# Nanobody edits at the surface of a DUF1653 protein

The target is a DUF1653 domain-containing protein from Bacillales.

Target sequence: MMYRHFKGGIYEFLQTAEHSETHEILVIYRNEDGKIYARPYEMFFGSVYVNGIEVPRFKKIEASVCE

Starting nanobody, numbered sequentially along the chain: QVKLQESGGGLVQPGGSLRLSCASSVPISKFSVGGWYRQAPGKQRELVAGIASSGFLLYADSVKGRFTISRDDAKNTVFLQMNSLTTEDTAVYYCNANSYTDGKKSSYWGQGTQVTVSS

Predicted complex (target, then binder):
């Protein structure tokens, strides 16, 4: 499953994980160079403001959608 | 003021089903994620199921294949269909919704609805 970050980068969603100490749910994802990251799942699916417009931090890339 | 109100809890026999509803006082499209948590006596609150604004679904391993989360934007309601219930599912179930914009997180909780699975 692929997502576009609001700054333009492409990331592959891999899975979710639970932080063993805090029990926070993390999204595990990979950039185009293969580096793996973790981010709170609420933040991954949250929003940011770009030029005063609220947009998804990560927008799902769907095969049937042309923009 | 955001208000979340659960309904649909109750007493059910093992193998039975229940459908929980969480009505929101504001459009549920406002939230980045919404979902259900549960807490049994003496245990920590745990995630049961989540639904993100993108449509991404998340389930605890213990409920996969038995529980289904969904939403109806026109009714401002999130649902949890619970099938094949066991005594291990007995808990207070809480509706939760989060707004996460530009590093600001707002988290809202319902008051909970009791689910009791007993023979």
């Amino acid at each position: 499953m692929m997502y576009r970050h609001f700054k333009g980068g492409i990331y592959e969603f891999l899975q979710t994980a639970e932080h063993s100490e805090t029990h926070e749910i993390l999204v595990i994802y990979r950039n185009e160079d293969g580096k793996i990251y973790a981010r709170p799942y609420e933040m991954f699916f949250g929003s940011v403001y770009v030029n005063g417009i609220e947009v998804p931090r990560f927008k799902k890339i769907e095969a049937s959608v042309c923009e | 003021q955001v208000k979340l109100q659960e309904s649909g809890g109750g007493l059910v026999q093992p193998g039975g089903s229940l459908r929980l509803s969480c009505a929101s006082s504001v459009p549920i499209s406002k939230f980045s994620v919404g979902g259900w948590y549960r807490q049994a006596p003496g245990k920590q609150r745990e995630l049961v199921a989540g639904i993100a604004s993108s449509g991404f679904l998340l389930y605890a391993d213990s409920v996969k294949g038995r529980f289904t989360i969904s939403r109806d934007d026109a009714k401002n309601t999130v649902f949890l269909q619970m099938n094949s219930l066991t005594t291990e599912d007995t808990a207070v179930y809480y509706c939760n919704a989060n707004s996460y914009t530009d590093g600001k997180k707002s988290s809202y909780w319902g008051q909970g609805t009791q689910v009791t699975v007993s023979s």

All structures and binding outcomes here are computed predictions, and none has been tested by experiment.

## CDR3 and CDR2 around target residues 41 to 49

Trial 1 changes the binder's aspartate 102 to leucine. This CDR3 residue pairs backbones with target Ser47, packs against Val48 and Tyr49, and hydrogen-bonds to the Tyr49 backbone. Predicted binding is weaker than for the starting design, which remains the incumbent. The variant has no reliable pose, but a short polar side chain may suit this exposed backbone better than a hydrocarbon does.

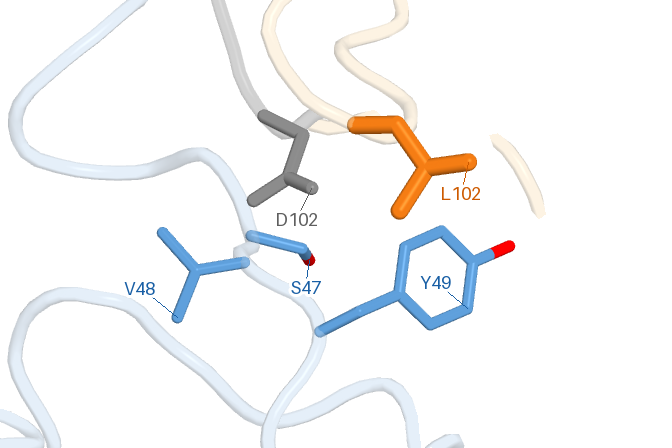
Aspartate 102 to leucine, overlaid on the earlier pose near target Ser47, Val48 and Tyr49, with the old side chain gray, the new one orange and target residues blue. Only one of the repeated predictions is pictured each time, with dashes for its possible hydrogen bonds; the text follows the consensus of the predictions, so the two can differ.

Trial 2 converts leucine 58 to proline, replacing a CDR2 side chain that rests on target Thr16 and Tyr41. Predicted affinity falls, and the binder cannot be placed with confidence. Proline probably shortens the hydrophobic reach and strains the local backbone.

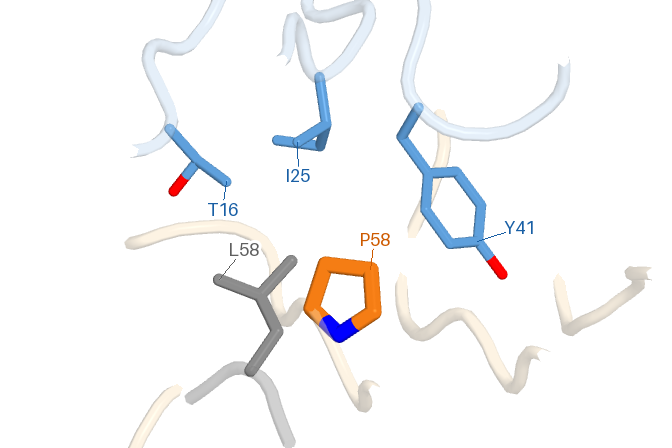
Leucine 58 to proline, with target Thr16, Ile25 and Tyr41.

In trial 3 the edit is alanine 52 to serine, at a CDR2 position touching target Phe45. Predicted affinity is about the same, and the incumbent stays. Serine keeps the contact, although binder Ser54 loses its own with that ring. An added hydroxyl is apparently small enough to fit.

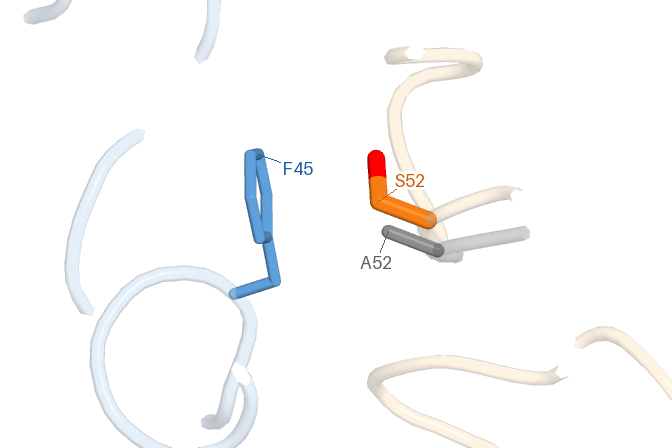
Alanine 52 to serine, beside target Phe45.

Trial 4 combines alanine 52 to leucine, against target Phe45, with lysine 105 to asparagine, where the lysine forms a salt bridge with target Glu42. The variant is expected to be a weaker binder and has no dependable pose. Crowding at Phe45 or loss of the charge pair could be responsible.

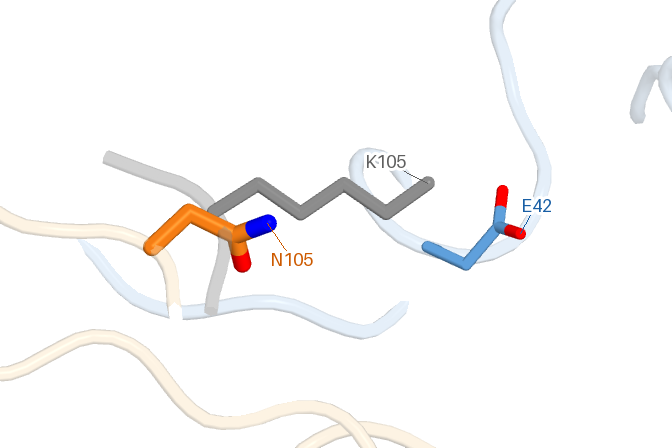
Lysine 105 to asparagine, overlaid on the earlier pose near target Glu42.

Trial 5 makes two edits, phenylalanine 56 to leucine and threonine 101 to alanine. The ring packs against target Phe13, Thr16 and Phe45, while the threonine touches Ser47, Tyr49 and Glu54, hydrogen-bonding to the last. Predicted binding is weaker, and the new contacts are uncertain. Both edits trim packing surface, so either may contribute.

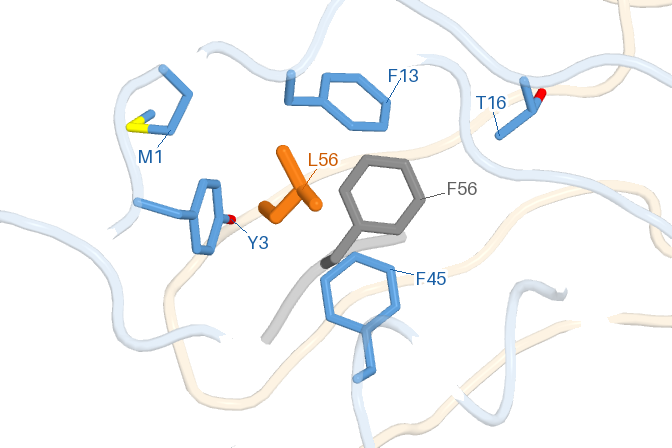
Phenylalanine 56 to leucine, among target Met1, Tyr3, Phe13, Thr16 and Phe45.

## CDR1 and CDR3

Trial 6 takes glycine 34 to arginine at a CDR1 position with no steady target contact. Predicted affinity is lower, and no clear pose emerges. The contacts offer no explanation, though a long charged side chain might disturb nearby loops.

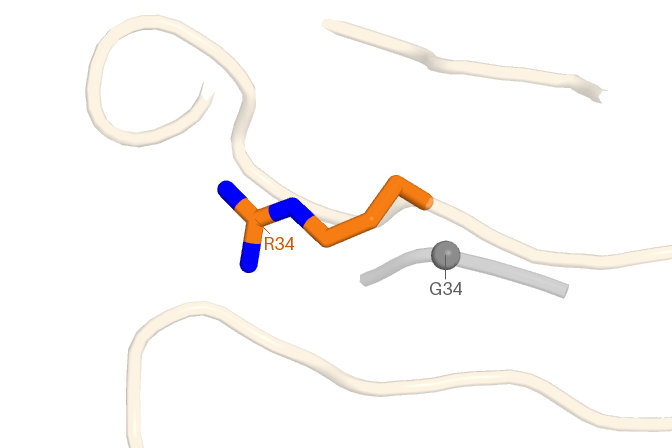
Glycine 34 to arginine, with no target residue near enough to draw.

Trial 7 changes tyrosine 100 to glutamine. The tyrosine lies against target Glu42 and Met43 and pairs backbones with Ser47. Predicted binding is essentially unchanged, and the edit is not kept. Glutamine preserves those contacts and adds a hydrogen bond to target Arg57, while binder Thr101 gains one to Ser47 and stops packing on Glu54. The aromatic ring seems dispensable.

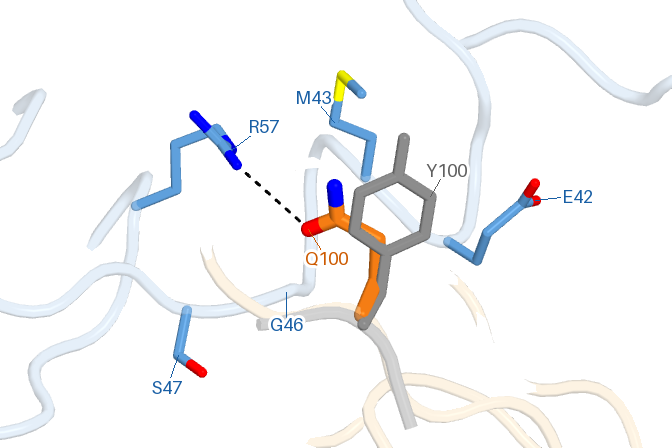
Tyrosine 100 to glutamine, with target Glu42, Met43, Gly46, Ser47 and Arg57.

Trial 8 pairs glycine 34 to glutamine, away from the target, with aspartate 102 to asparagine, alongside target Ser47 to Tyr49. Predicted affinity holds level, leaving the incumbent in place. Gln34 makes no steady contact. Asn102 retains the Ser47 pairing and Tyr49 packing but drops the aspartate's other contacts, and binder Ser53 loses its hydrogen bond to the target Phe45 backbone. This suggests that position 102 needs no charge and that position 34 can hold more than glycine.

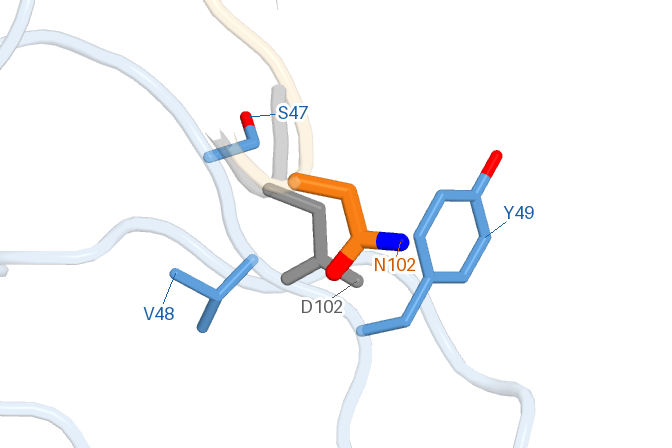
Aspartate 102 to asparagine, along target Ser47, Val48 and Tyr49.

Trial 9 changes the non-contacting glycine 34 to glutamate and lysine 105 to leucine, replacing the salt-bridge partner of target Glu42. Predicted affinity falls, with the pose unresolved. Charge at 34 may be unwelcome, as in trial 6, or the lysine may be missed, as in trial 4.

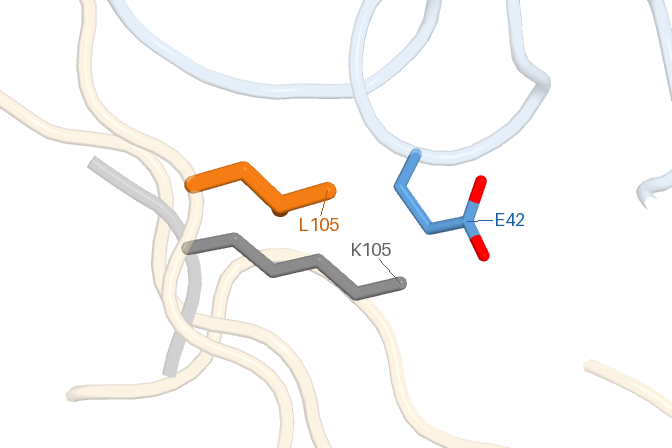
Lysine 105 to leucine, near target Glu42.

Trial 10 tests tyrosine 100 to valine, again at the contact with target Glu42, Met43 and Ser47. Predicted binding is stronger, and this design becomes the incumbent. Valine keeps those contacts and adds target Gly46. Binder Phe56 now reaches Tyr41, while Thr101 stops packing on Ser47 and Glu54. A compact, beta-branched residue plausibly supports the extended backbone pairing better than tyrosine or glutamine.

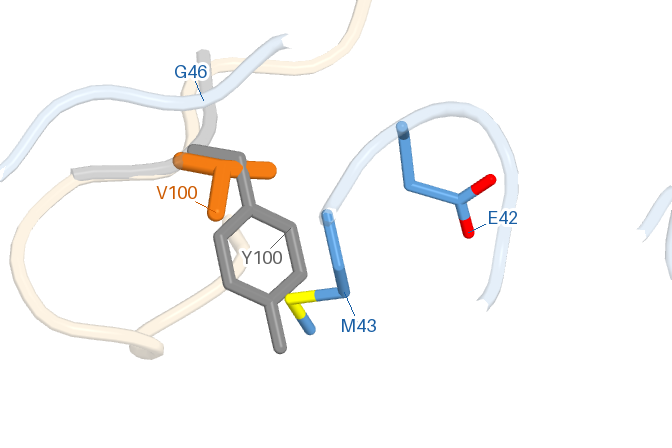
Tyrosine 100 to valine, with target Glu42, Met43 and Gly46.

## Around the target's Phe45

Trial 11 changes alanine 52 to glutamine where the binder meets target Phe45. Predicted affinity is much lower, and no trustworthy pose is found. Together with the serine and leucine variants, this suggests room for only a small side chain.

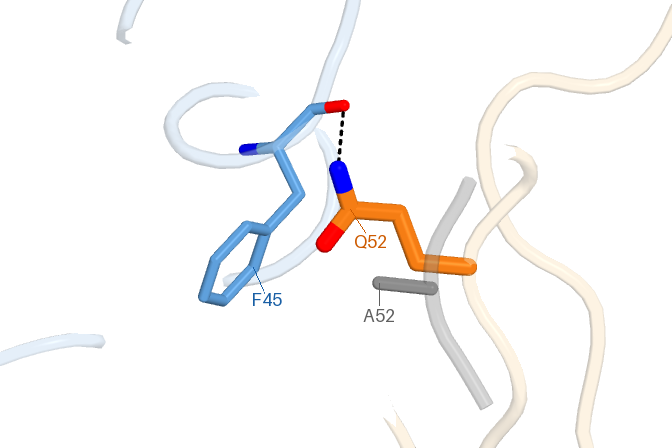
Alanine 52 to glutamine, beside target Phe45.

In trial 12, the edit is serine 32 to proline, at a CDR1 residue that only grazes target Glu42, Phe45 and Gly46. The result is expected to be a weaker binder, and its placement is uncertain. With so little contact to lose, a change in loop shape is the likelier cause.

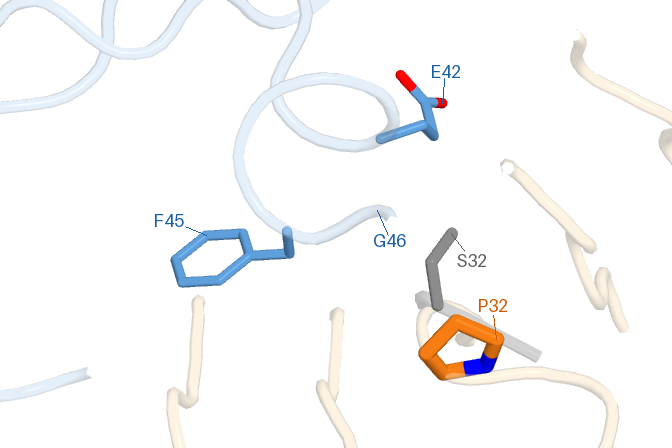
Serine 32 to proline, near target Glu42, Phe45 and Gly46.

Trial 13 combines valine 33 to threonine with threonine 101 to valine. Val33 packs against target Tyr41, Glu42 and Phe45, and Thr101 touches Tyr49 and hydrogen-bonds to Glu54. Predicted affinity rises, and both edits are carried forward. Thr33 keeps Tyr41 and Glu42, Val101 keeps only Tyr49, and binder Lys105 stops packing on Glu42. These losses do not explain the gain. Both swaps preserve shape and may match polarity better to the surroundings, but neither is tested alone.

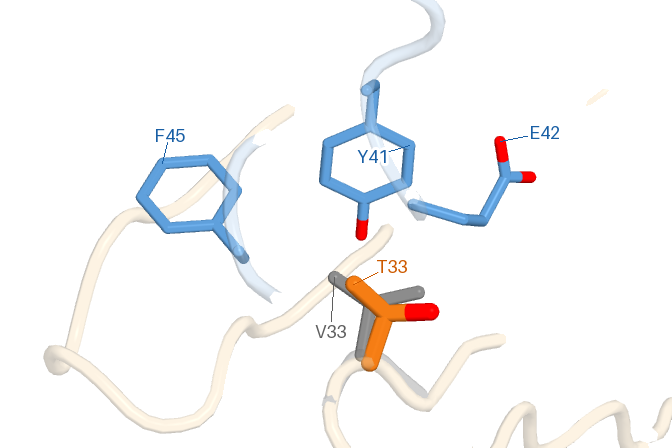
Valine 33 to threonine, with target Tyr41, Glu42 and Phe45.

## CDR2 and the target's outer strands

Trial 14 changes the binder's serine 54 to glutamine, at another contact with target Phe45. Predicted affinity is higher, giving a new incumbent. Glutamine hydrogen-bonds to the backbone of target Phe58 and Lys60 and packs along Lys59 and Lys60. Binder Ala52 also gains Tyr41, and Ser53 bonds to the Phe45 backbone. The longer amide side chain likely helps by reaching a strand that serine cannot.

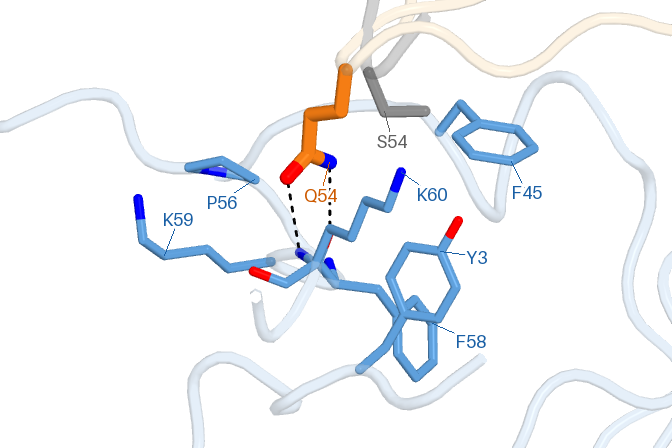
Serine 54 to glutamine, with target Phe45, Phe58, Lys59 and Lys60.

Trial 15 converts leucine 57 to proline, at a CDR2 position without a steady target contact. Predicted binding is much weaker. Proline makes no steady contact either, but binder Gln44 and Ser53 lose their hydrogen bonds to target His23 and Phe45. New contacts from binder Ala52 to Tyr41 and Phe56 to Met1 suggest that the constrained backbone shifts CDR2.

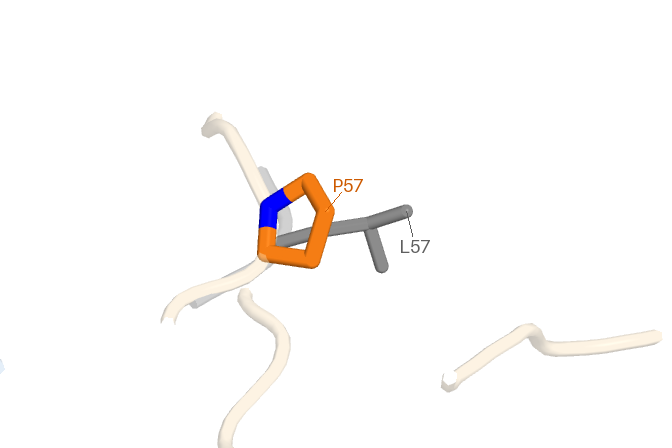
Leucine 57 to proline, with no target residue close enough to show.

Trial 16 takes phenylalanine 56 to tyrosine. The ring currently packs against target Phe13, Tyr41 and Phe45. Predicted affinity barely moves, and the incumbent stands. Tyrosine keeps these partners and adds Thr16, so the hydroxyl appears tolerated without clear benefit.

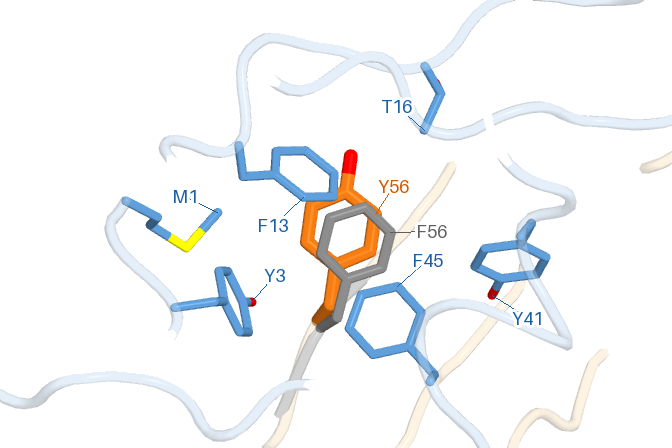
Phenylalanine 56 to tyrosine, among target Phe13, Thr16, Tyr41 and Phe45.

Trial 17 changes threonine 33 to phenylalanine, at target Tyr41 and Glu42, and valine 101 to phenylalanine, at Tyr49. Predicted affinity falls sharply. Phe101 spreads over target Ser47, Val48, Tyr49 and Glu54, and binder Tyr37 gains a hydrogen bond to Tyr41. However, Phe33 loses Glu42, binder Ala52 and Phe56 lose Tyr41, and Asp102 stops packing on Tyr49. One or both rings probably displace the surrounding contacts.

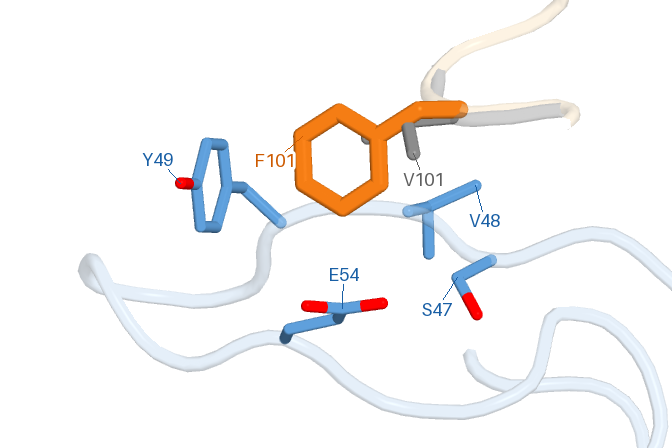
Valine 101 to phenylalanine, with target Ser47, Val48, Tyr49 and Glu54.

Trial 18 couples phenylalanine 56 to tyrosine, against target Phe13, Tyr41 and Phe45, with asparagine 98 to isoleucine, against Glu42. Predicted binding is comparable to the incumbent's, and neither edit is kept. Tyr56 adds target Met1 and Thr16, and Ile98 still touches Glu42, suggesting that the amide at 98 is not essential.

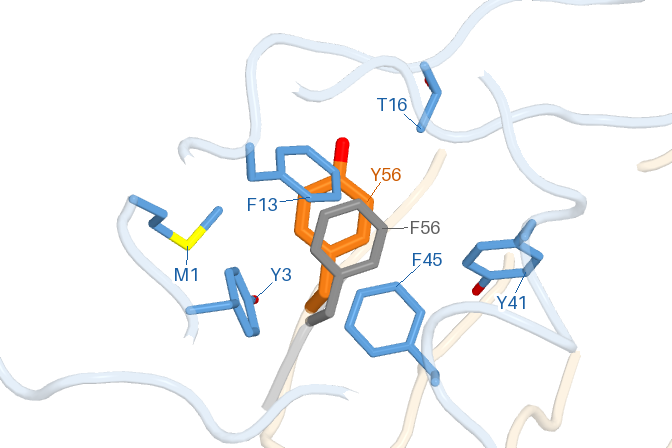
Phenylalanine 56 to tyrosine, with target Met1, Phe13, Thr16, Tyr41 and Phe45.

Trial 19 joins phenylalanine 56 to tyrosine, in the same aromatic patch, with serine 99 to arginine, at a CDR3 position lacking steady contact. The variant is expected to be a stronger binder, and both edits are kept. Tyr56 again adds target Thr16, while Arg99 forms a salt bridge with target Glu54. Because the tyrosine alone makes little difference in trial 16, the arginine probably supplies the gain.

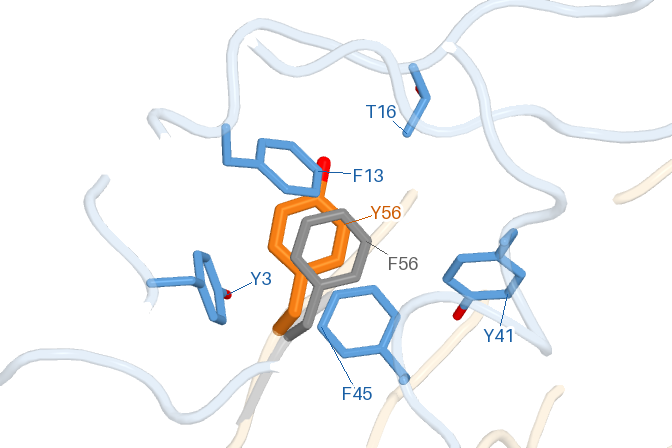
Phenylalanine 56 to tyrosine, with target Tyr3, Phe13, Thr16, Tyr41 and Phe45.

## The whole interface

The trial 19 design is the best overall, with a confidently modelled interface and much stronger predicted binding than the start. It carries Thr33, Gln54, Tyr56, Arg99, Val100 and Val101.

Final sequence: QVKLQESGGGLVQPGGSLRLSCASSVPISKFSTGGWYRQAPGKQRELVAGIASQGYLLYADSVKGRFTISRDDAKNTVFLQMNSLTTEDTAVYYCNANRVVDGKKSSYWGQGTQVTVSS

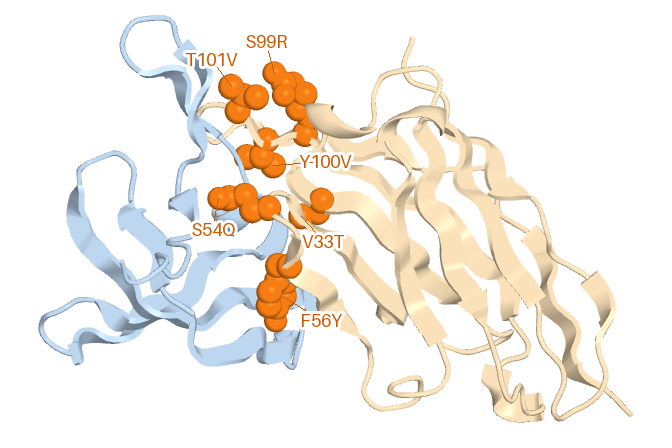
The final complex, with the target pale blue, the binder pale orange and side chains that differ from the start as orange spheres.

The predictions favor close packing around the target's Tyr41 and Phe45, using small binder residues at 33 and 52, an aromatic ring at 56 and leucine at 58. Along target Ser47 to Tyr49, they favor backbone pairing with compact branched residues at binder 100 and 101 and a short polar one at 102. At the margins, they favor glutamine at binder 54 to reach the backbone of target Phe58 and Lys60, and arginine at 99 opposite target Glu54. Lysine at binder 105, near target Glu42, seems worth keeping, though it is only ever changed alongside another edit.

The predictions disfavor proline at binder 32, 57 and 58, larger side chains at 52 and leucine at 102. Charge at 34 is also suspect, and phenylalanines at 33 and 101 together are best avoided.